Reworking a minibinder for mycothiol acetyltransferase, one residue at a time

The target is a bacterial mycothiol acetyltransferase, the enzyme that completes the synthesis of the protective thiol mycothiol. The binder is a 70-residue helical minibinder.

Target sequence: MLIRPAGTGDELGVATVHVRSWQAAYRGLLPDAYLDGLRPEDRAAGYNFGTSDPERIRPIVAVDGDTVRGFAAFGPSRDNTDGTDGELYAIYVHPGHWGGGYGRALITEARRLLAQRYQQAILWVLVGNDQARRFYLADGWADEGTRRTDEMFGVTVDETRFRRTLR
Starting binder sequence: SLKEEFLALLEKLNFIEIVFFRLLLREVKKVKNEEDFEKFLEKFEDYRDYFSPENFEEVREFFIKVFEER

The site on the target mixes greasy and charged ground. Trp22, Phe71, Ala73, Ile57 and Pro59 offer hydrophobic surface, with Tyr34, Arg43 and Tyr47 close by. Along one edge, Asp150 and Glu159 supply negative charge, and Met152 and Phe153 form another greasy patch.

The starting binder covers this site mainly with its first two helices. Leu2, Phe6 and Leu25 reach the Phe153 patch, Phe15 to Phe20 cover the central hydrophobic ground, and Arg22 and Arg26 form salt bridges with target acids. Helix 3 adds contacts near Glu55 and Ile57, and helix 4 places Phe62 on Phe153.

Each candidate below carries one replacement and is compared with the reference, the best design so far. The structures are models, and every shift in binding is a computed prediction that no experiment has confirmed.

Candidate 1: I18T. Modelled in complex with the target, this variant is seemingly a much weaker binder, so the starting design stays the reference. Ile18, in helix 2, rests against the target's Trp22. Thr18 has no reliably modelled contact there. A likely reason is polarity: threonine offers less greasy surface to an aromatic neighbor.

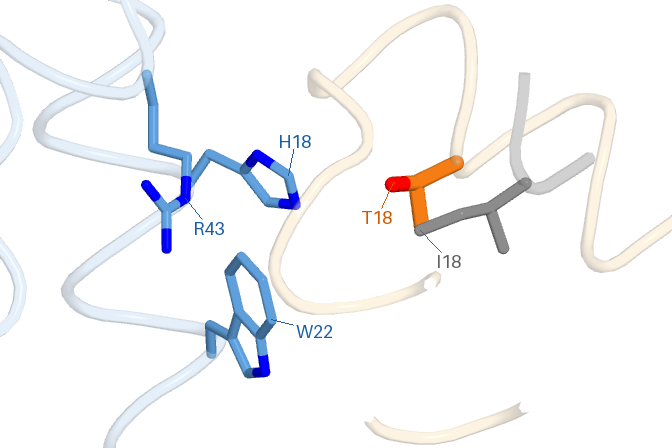
Close-up of I18T near the target's His18, Trp22 and Arg43, with the old side chain in gray, the new one in orange and target residues in blue. Each close-up shows one of several predicted models, with close polar atoms joined by dashes; the text goes by what most predictions agree on, which may be fewer bonds.

Candidate 2: F62M. For binding to the target, this replacement is predicted to be harmful, and the reference is unchanged. Phe62 sits in helix 4 and stacks its bulk against the target's Phe153. Met62 is not placed there with confidence. Methionine is also hydrophobic, so the loss may reflect the missing aromatic ring.

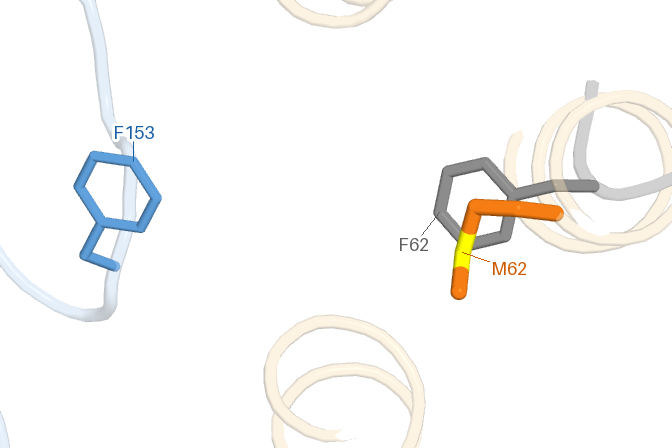
Close-up of F62M beside the target's Phe153.

Candidate 3: K29L. This one is likely a wash, and it is not carried forward. Lys29, in helix 2, uses its side chain to hydrogen-bond the backbone of the target's Glu151. Leu29 cannot, and makes only slight contact with Met152, while the binder's Arg26 loses its packing on Asp150. The hydrogen bond is apparently worth little in the prediction.

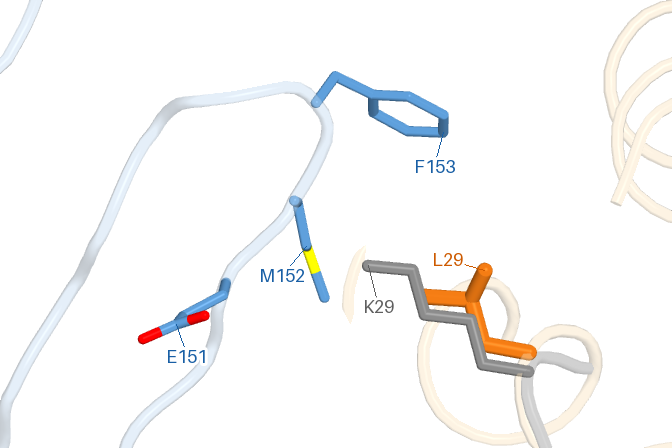
Close-up of K29L near the target's Glu151, Met152 and Phe153.

Candidate 4: V19T. In its modelled complex, this variant is seemingly a weaker binder, and the reference stands. Val19, in helix 2, lies against the target's Arg78 and Tyr89, and its backbone hydrogen-bonds Arg78. None of this is confidently kept with Thr19. The two side chains are similar in size, so threonine's polarity is the likelier problem.

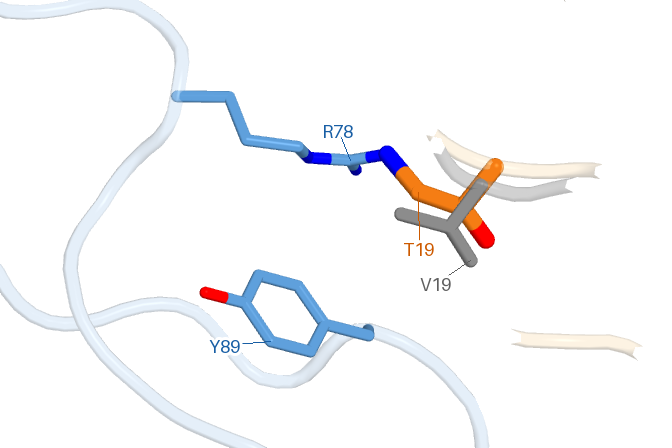
Close-up of V19T near the target's Arg78 and Tyr89.

Candidate 5: F15W. For binding to the target, the exchange is predicted to be harmful, so Phe15 remains. This residue, in helix 2, is surrounded by the target's Val14, His18, Tyr47, Pro59, Phe71 and Ala73, and its backbone hydrogen-bonds Tyr47. Trp15 finds no dependable position among them. With so many neighbors, the larger tryptophan is probably too bulky.

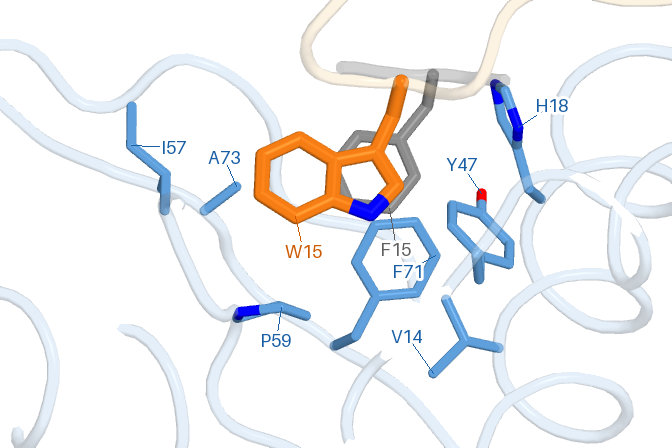
Close-up of F15W among the target's His18, Tyr47, Pro59, Phe71 and Ala73.

Candidate 6: I18F. This replacement is likely a wash, and Ile18 stays in the reference. Phe18 keeps the contact with the target's Trp22. Elsewhere, the binder's Phe20 gains contact with Arg78 and its Arg22 with Met152, without any predicted benefit overall. Taken with I18T, this suggests that the spot needs a hydrophobic side chain but tolerates different shapes.

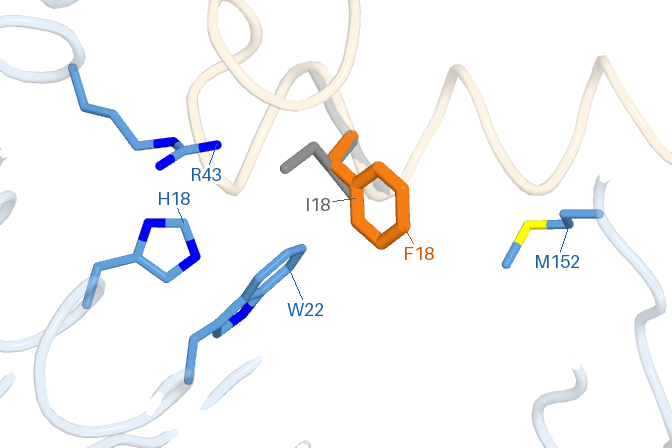
Close-up of I18F near the target's His18, Trp22, Arg43 and Met152.

Candidate 7: F15A. The modelled complex suggests a much stronger binder, and this variant becomes the new reference. Ala15 gives up most of the phenylalanine's contacts, keeping only His18 and Phe71 on the target plus the backbone hydrogen bond to Tyr47. The binder's Ser52 now also touches Gly46. Since tryptophan did worse here and alanine does better, relief of crowding is a reasonable inference.

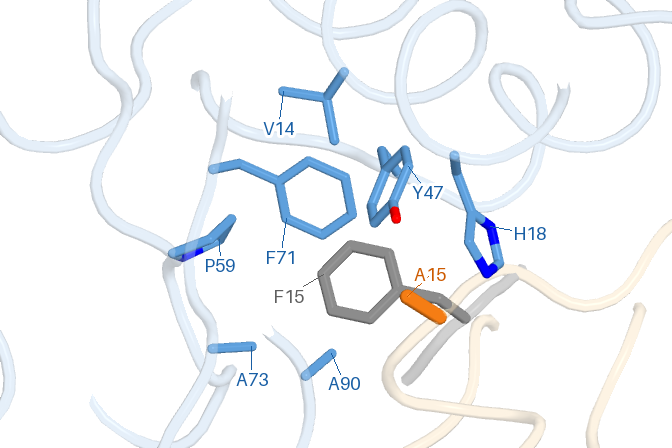
Close-up of F15A near the target's His18, Tyr47, Phe71 and Ala73.

Candidate 8: K29Q. For binding to the target, this swap is predicted to be inconsequential, and the F15A design remains the reference. Gln29 still hydrogen-bonds the backbone of the target's Glu151, as Lys29 does. The lysine's positive charge therefore seems to matter little, in keeping with the result for leucine.

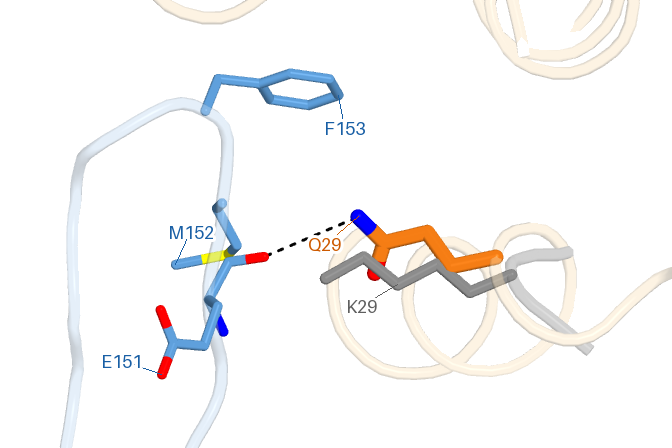
Close-up of K29Q near the target's Glu151, Met152 and Phe153.

Candidate 9: I16L. This is likely a setback, and it is dropped. Ile16, in helix 2, sits against the target's Ile57, whereas Leu16 shifts to Tyr47. Contacts are also lost elsewhere: the binder's Glu11 with Tyr34 and Leu38, and Ser52 with Gly46. Both side chains are equally greasy and equal in size, so the difference presumably lies in their shape.

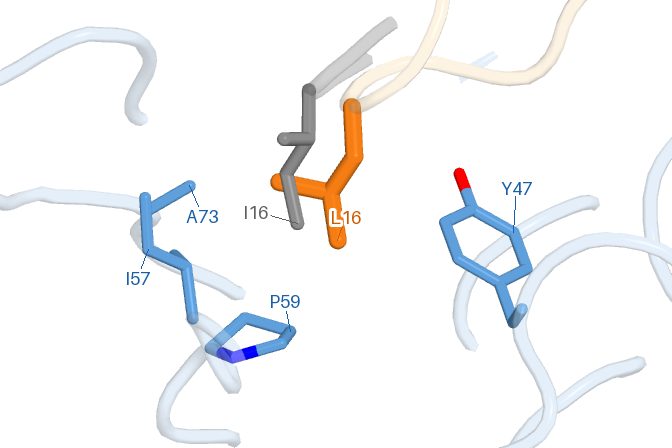
Close-up of I16L near the target's Tyr47, Ile57, Pro59 and Ala73.

Candidate 10: L10V. Modelled on the target, this variant is seemingly a weaker binder, and the reference holds. Leu10, in helix 1, hydrogen-bonds the target's Tyr34 and Arg43 through its backbone. Val10 keeps the bond to Arg43 and gains contact with Trp22, but loses Tyr34. That lost bond may contribute, though the contacts do not settle the matter.

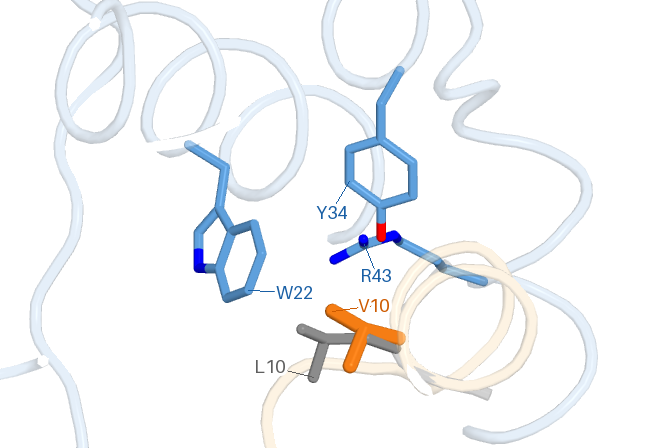
Close-up of L10V near the target's Trp22, Tyr34 and Arg43.

Candidate 11: D49A. For binding to the target, removing this acid is predicted to be inconsequential, so Asp49 stays. The residue is in helix 3, close to two acids of the target, Asp53 and Glu55. Ala49 still touches Glu55, and its backbone gains a hydrogen bond to Arg56. Relieving the like-charge proximity apparently brings little.

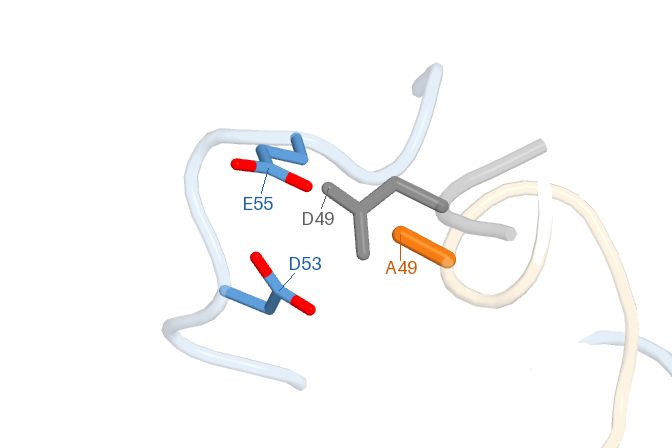
Close-up of D49A near the target's Asp53 and Glu55.

Candidate 12: L10K. This replacement is likely a serious setback, and Leu10 is retained. The backbone hydrogen bonds to the target's Tyr34 and Arg43 are no longer confidently modelled, and Lys10 has no clear place of its own. A positive charge beside Arg43 is a plausible cause, although valine's poorer result shows that charge is not the only thing that matters here.

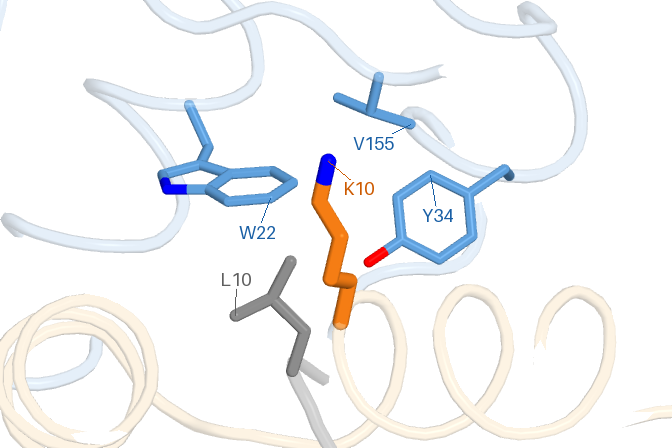
Close-up of L10K near the target's Trp22, Tyr34 and Val155.

Candidate 13: E11G. The modelled complex points to a stronger binder, and the reference now carries F15A/E11G. Glu11, in helix 1, touches the target's Tyr34 and Leu38 but also lies near Asp42, another acid. Gly11 drops the side chain while its backbone still hydrogen-bonds Tyr34 and Arg43. Removing the negative charge near Asp42 may explain the gain, even though Leu10 loses its bond to Tyr34.

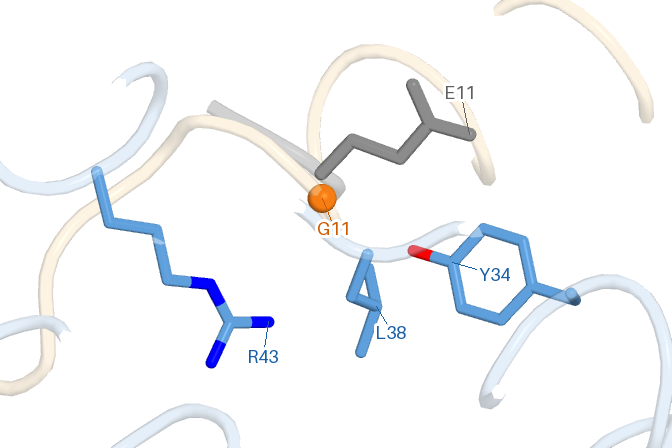
Close-up of E11G near the target's Tyr34, Leu38 and Arg43.

Candidate 14: D49A. For binding to the target, this change, now made on the F15A/E11G reference, is again predicted to be inconsequential. Asp49 is kept. Ala49 still rests on the target's Glu55, this time without a hydrogen bond to Arg56. The charge at this position seems to count for little in either background.

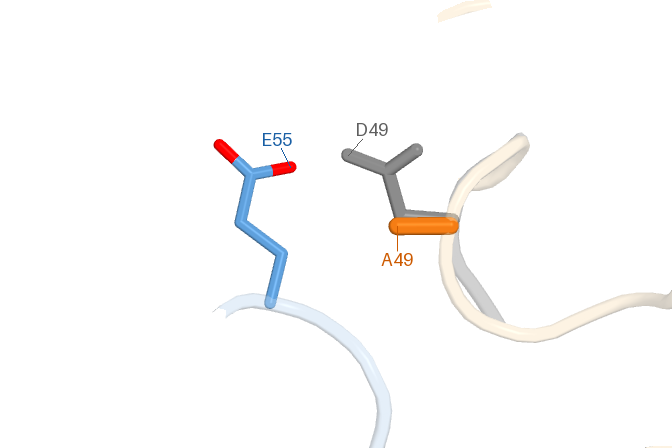
Close-up of D49A, on the F15A/E11G background, near the target's Glu55.

Candidate 15: L13W. This is likely a setback, and Leu13 stays. The residue lies in the loop between helices 1 and 2, and its backbone hydrogen bond to the target's Arg43 survives in Trp13. The binder's Val66 gains contact with Phe153, while Ala15 loses His18. These modest shifts do not clearly explain the result.

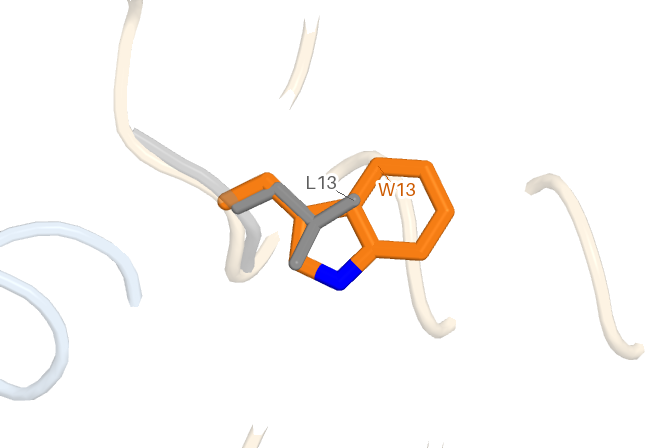
Close-up of L13W, where no target residue is close enough to be drawn.

Candidate 16: D49F. With Phe49 modelled against the target, the variant is seemingly no different as a binder, and the reference is unchanged. Phe49 touches Glu55, as Asp49 does, and its backbone hydrogen-bonds Arg56. A large aromatic side chain thus fares like a small one, perhaps because the position contributes little.

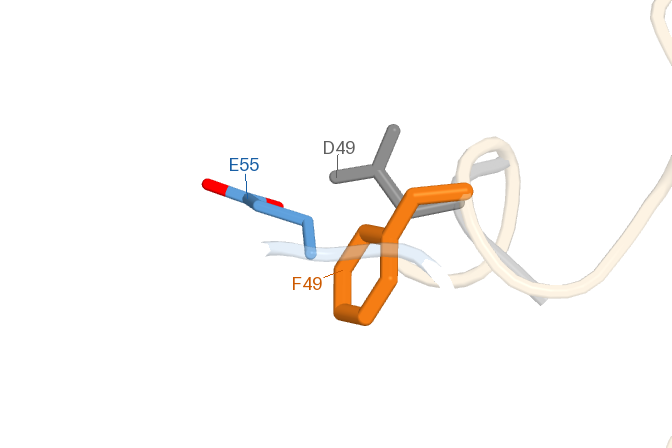
Close-up of D49F near the target's Glu55.

Candidate 17: Y50Q. For binding to the target, this replacement is predicted to be beneficial, and it joins the reference, now F15A/E11G/Y50Q. Tyr50, in helix 3, lies against the target's Ile57. Gln50 keeps that contact, and its side chain adds hydrogen bonds to the backbone of Glu55 and Ile57. These probably outweigh what is lost elsewhere: Ile16's contact with Ala73, and Phe20's with Arg78 and Tyr89.

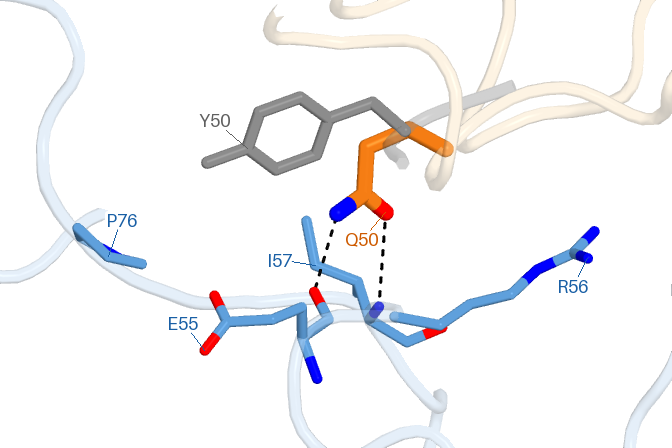
Close-up of Y50Q near the target's Glu55, Arg56, Ile57 and Pro76.

Candidate 18: I16L. This is likely a setback on the new reference too, and Ile16 stays. Ile16 now touches the target's Ile57 and Pro59. Leu16 keeps Ile57 and gains Ala73 but loses Pro59. The contacts differ from those in the earlier test, yet the direction is the same, which again points to side-chain shape.

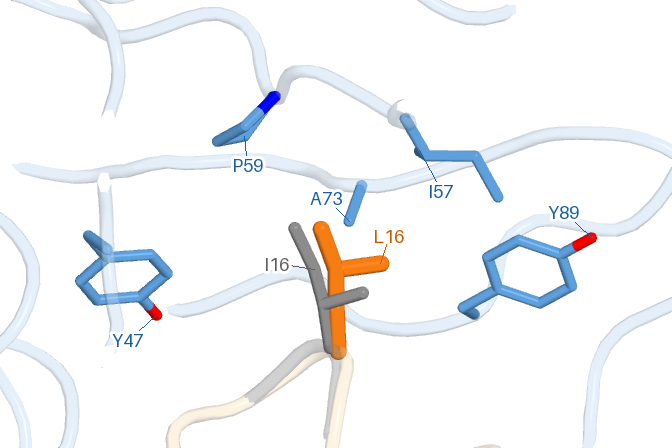
Close-up of I16L, on the F15A/E11G/Y50Q background, near the target's Tyr47, Ile57, Pro59 and Ala73.

The best design overall is therefore F15A/E11G/Y50Q, predicted to bind far better than the starting binder.

Final binder sequence: SLKEEFLALLGKLNAIEIVFFRLLLREVKKVKNEEDFEKFLEKFEDYRDQFSPENFEEVREFFIKVFEER

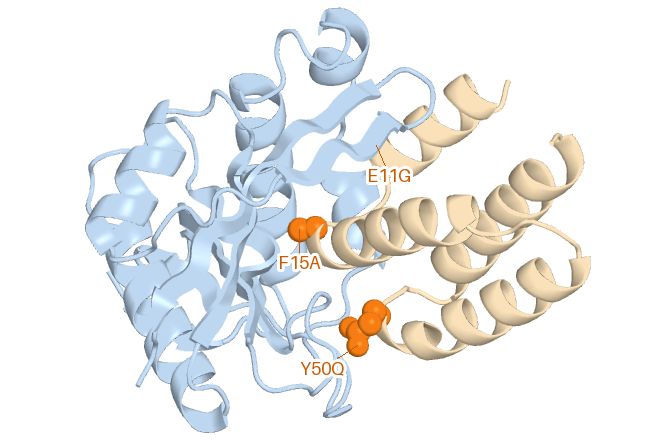
The whole final complex, with the target in pale blue, the binder in pale orange and the side chains that differ from the start shown as orange spheres.

What this target wants from a binder

The predictions favor a snug, greasy helix 2. Position 18 needs a hydrophobic side chain against the target's Trp22, and isoleucine or phenylalanine will do. Position 19 prefers valine to threonine beside Arg78 and Tyr89, and position 16 prefers isoleucine to leucine near Ile57. Position 15 favors small alanine over phenylalanine, with tryptophan worse still, so filling that pocket with bulk is best avoided.

In helix 1, leucine is the best residue tried at position 10, ahead of valine and well ahead of lysine. At position 11, glycine is favored over glutamate, which suggests keeping negative charge away from the target's Asp42. In the loop that follows, leucine at position 13 is preferred to tryptophan, for reasons that remain unclear.

Farther out, glutamine at position 50 suits the exposed backbone around Glu55 and Ile57, and phenylalanine at position 62 suits Phe153 better than methionine does. Positions 29 and 49 tolerate every replacement tried, so they are reasonable places to change for other purposes.

Arg22 and Arg26 keep their salt bridges with the target's acids in the final model. Opposite charge makes them sensible to retain, but neither was varied, so their importance is an expectation rather than a tested result.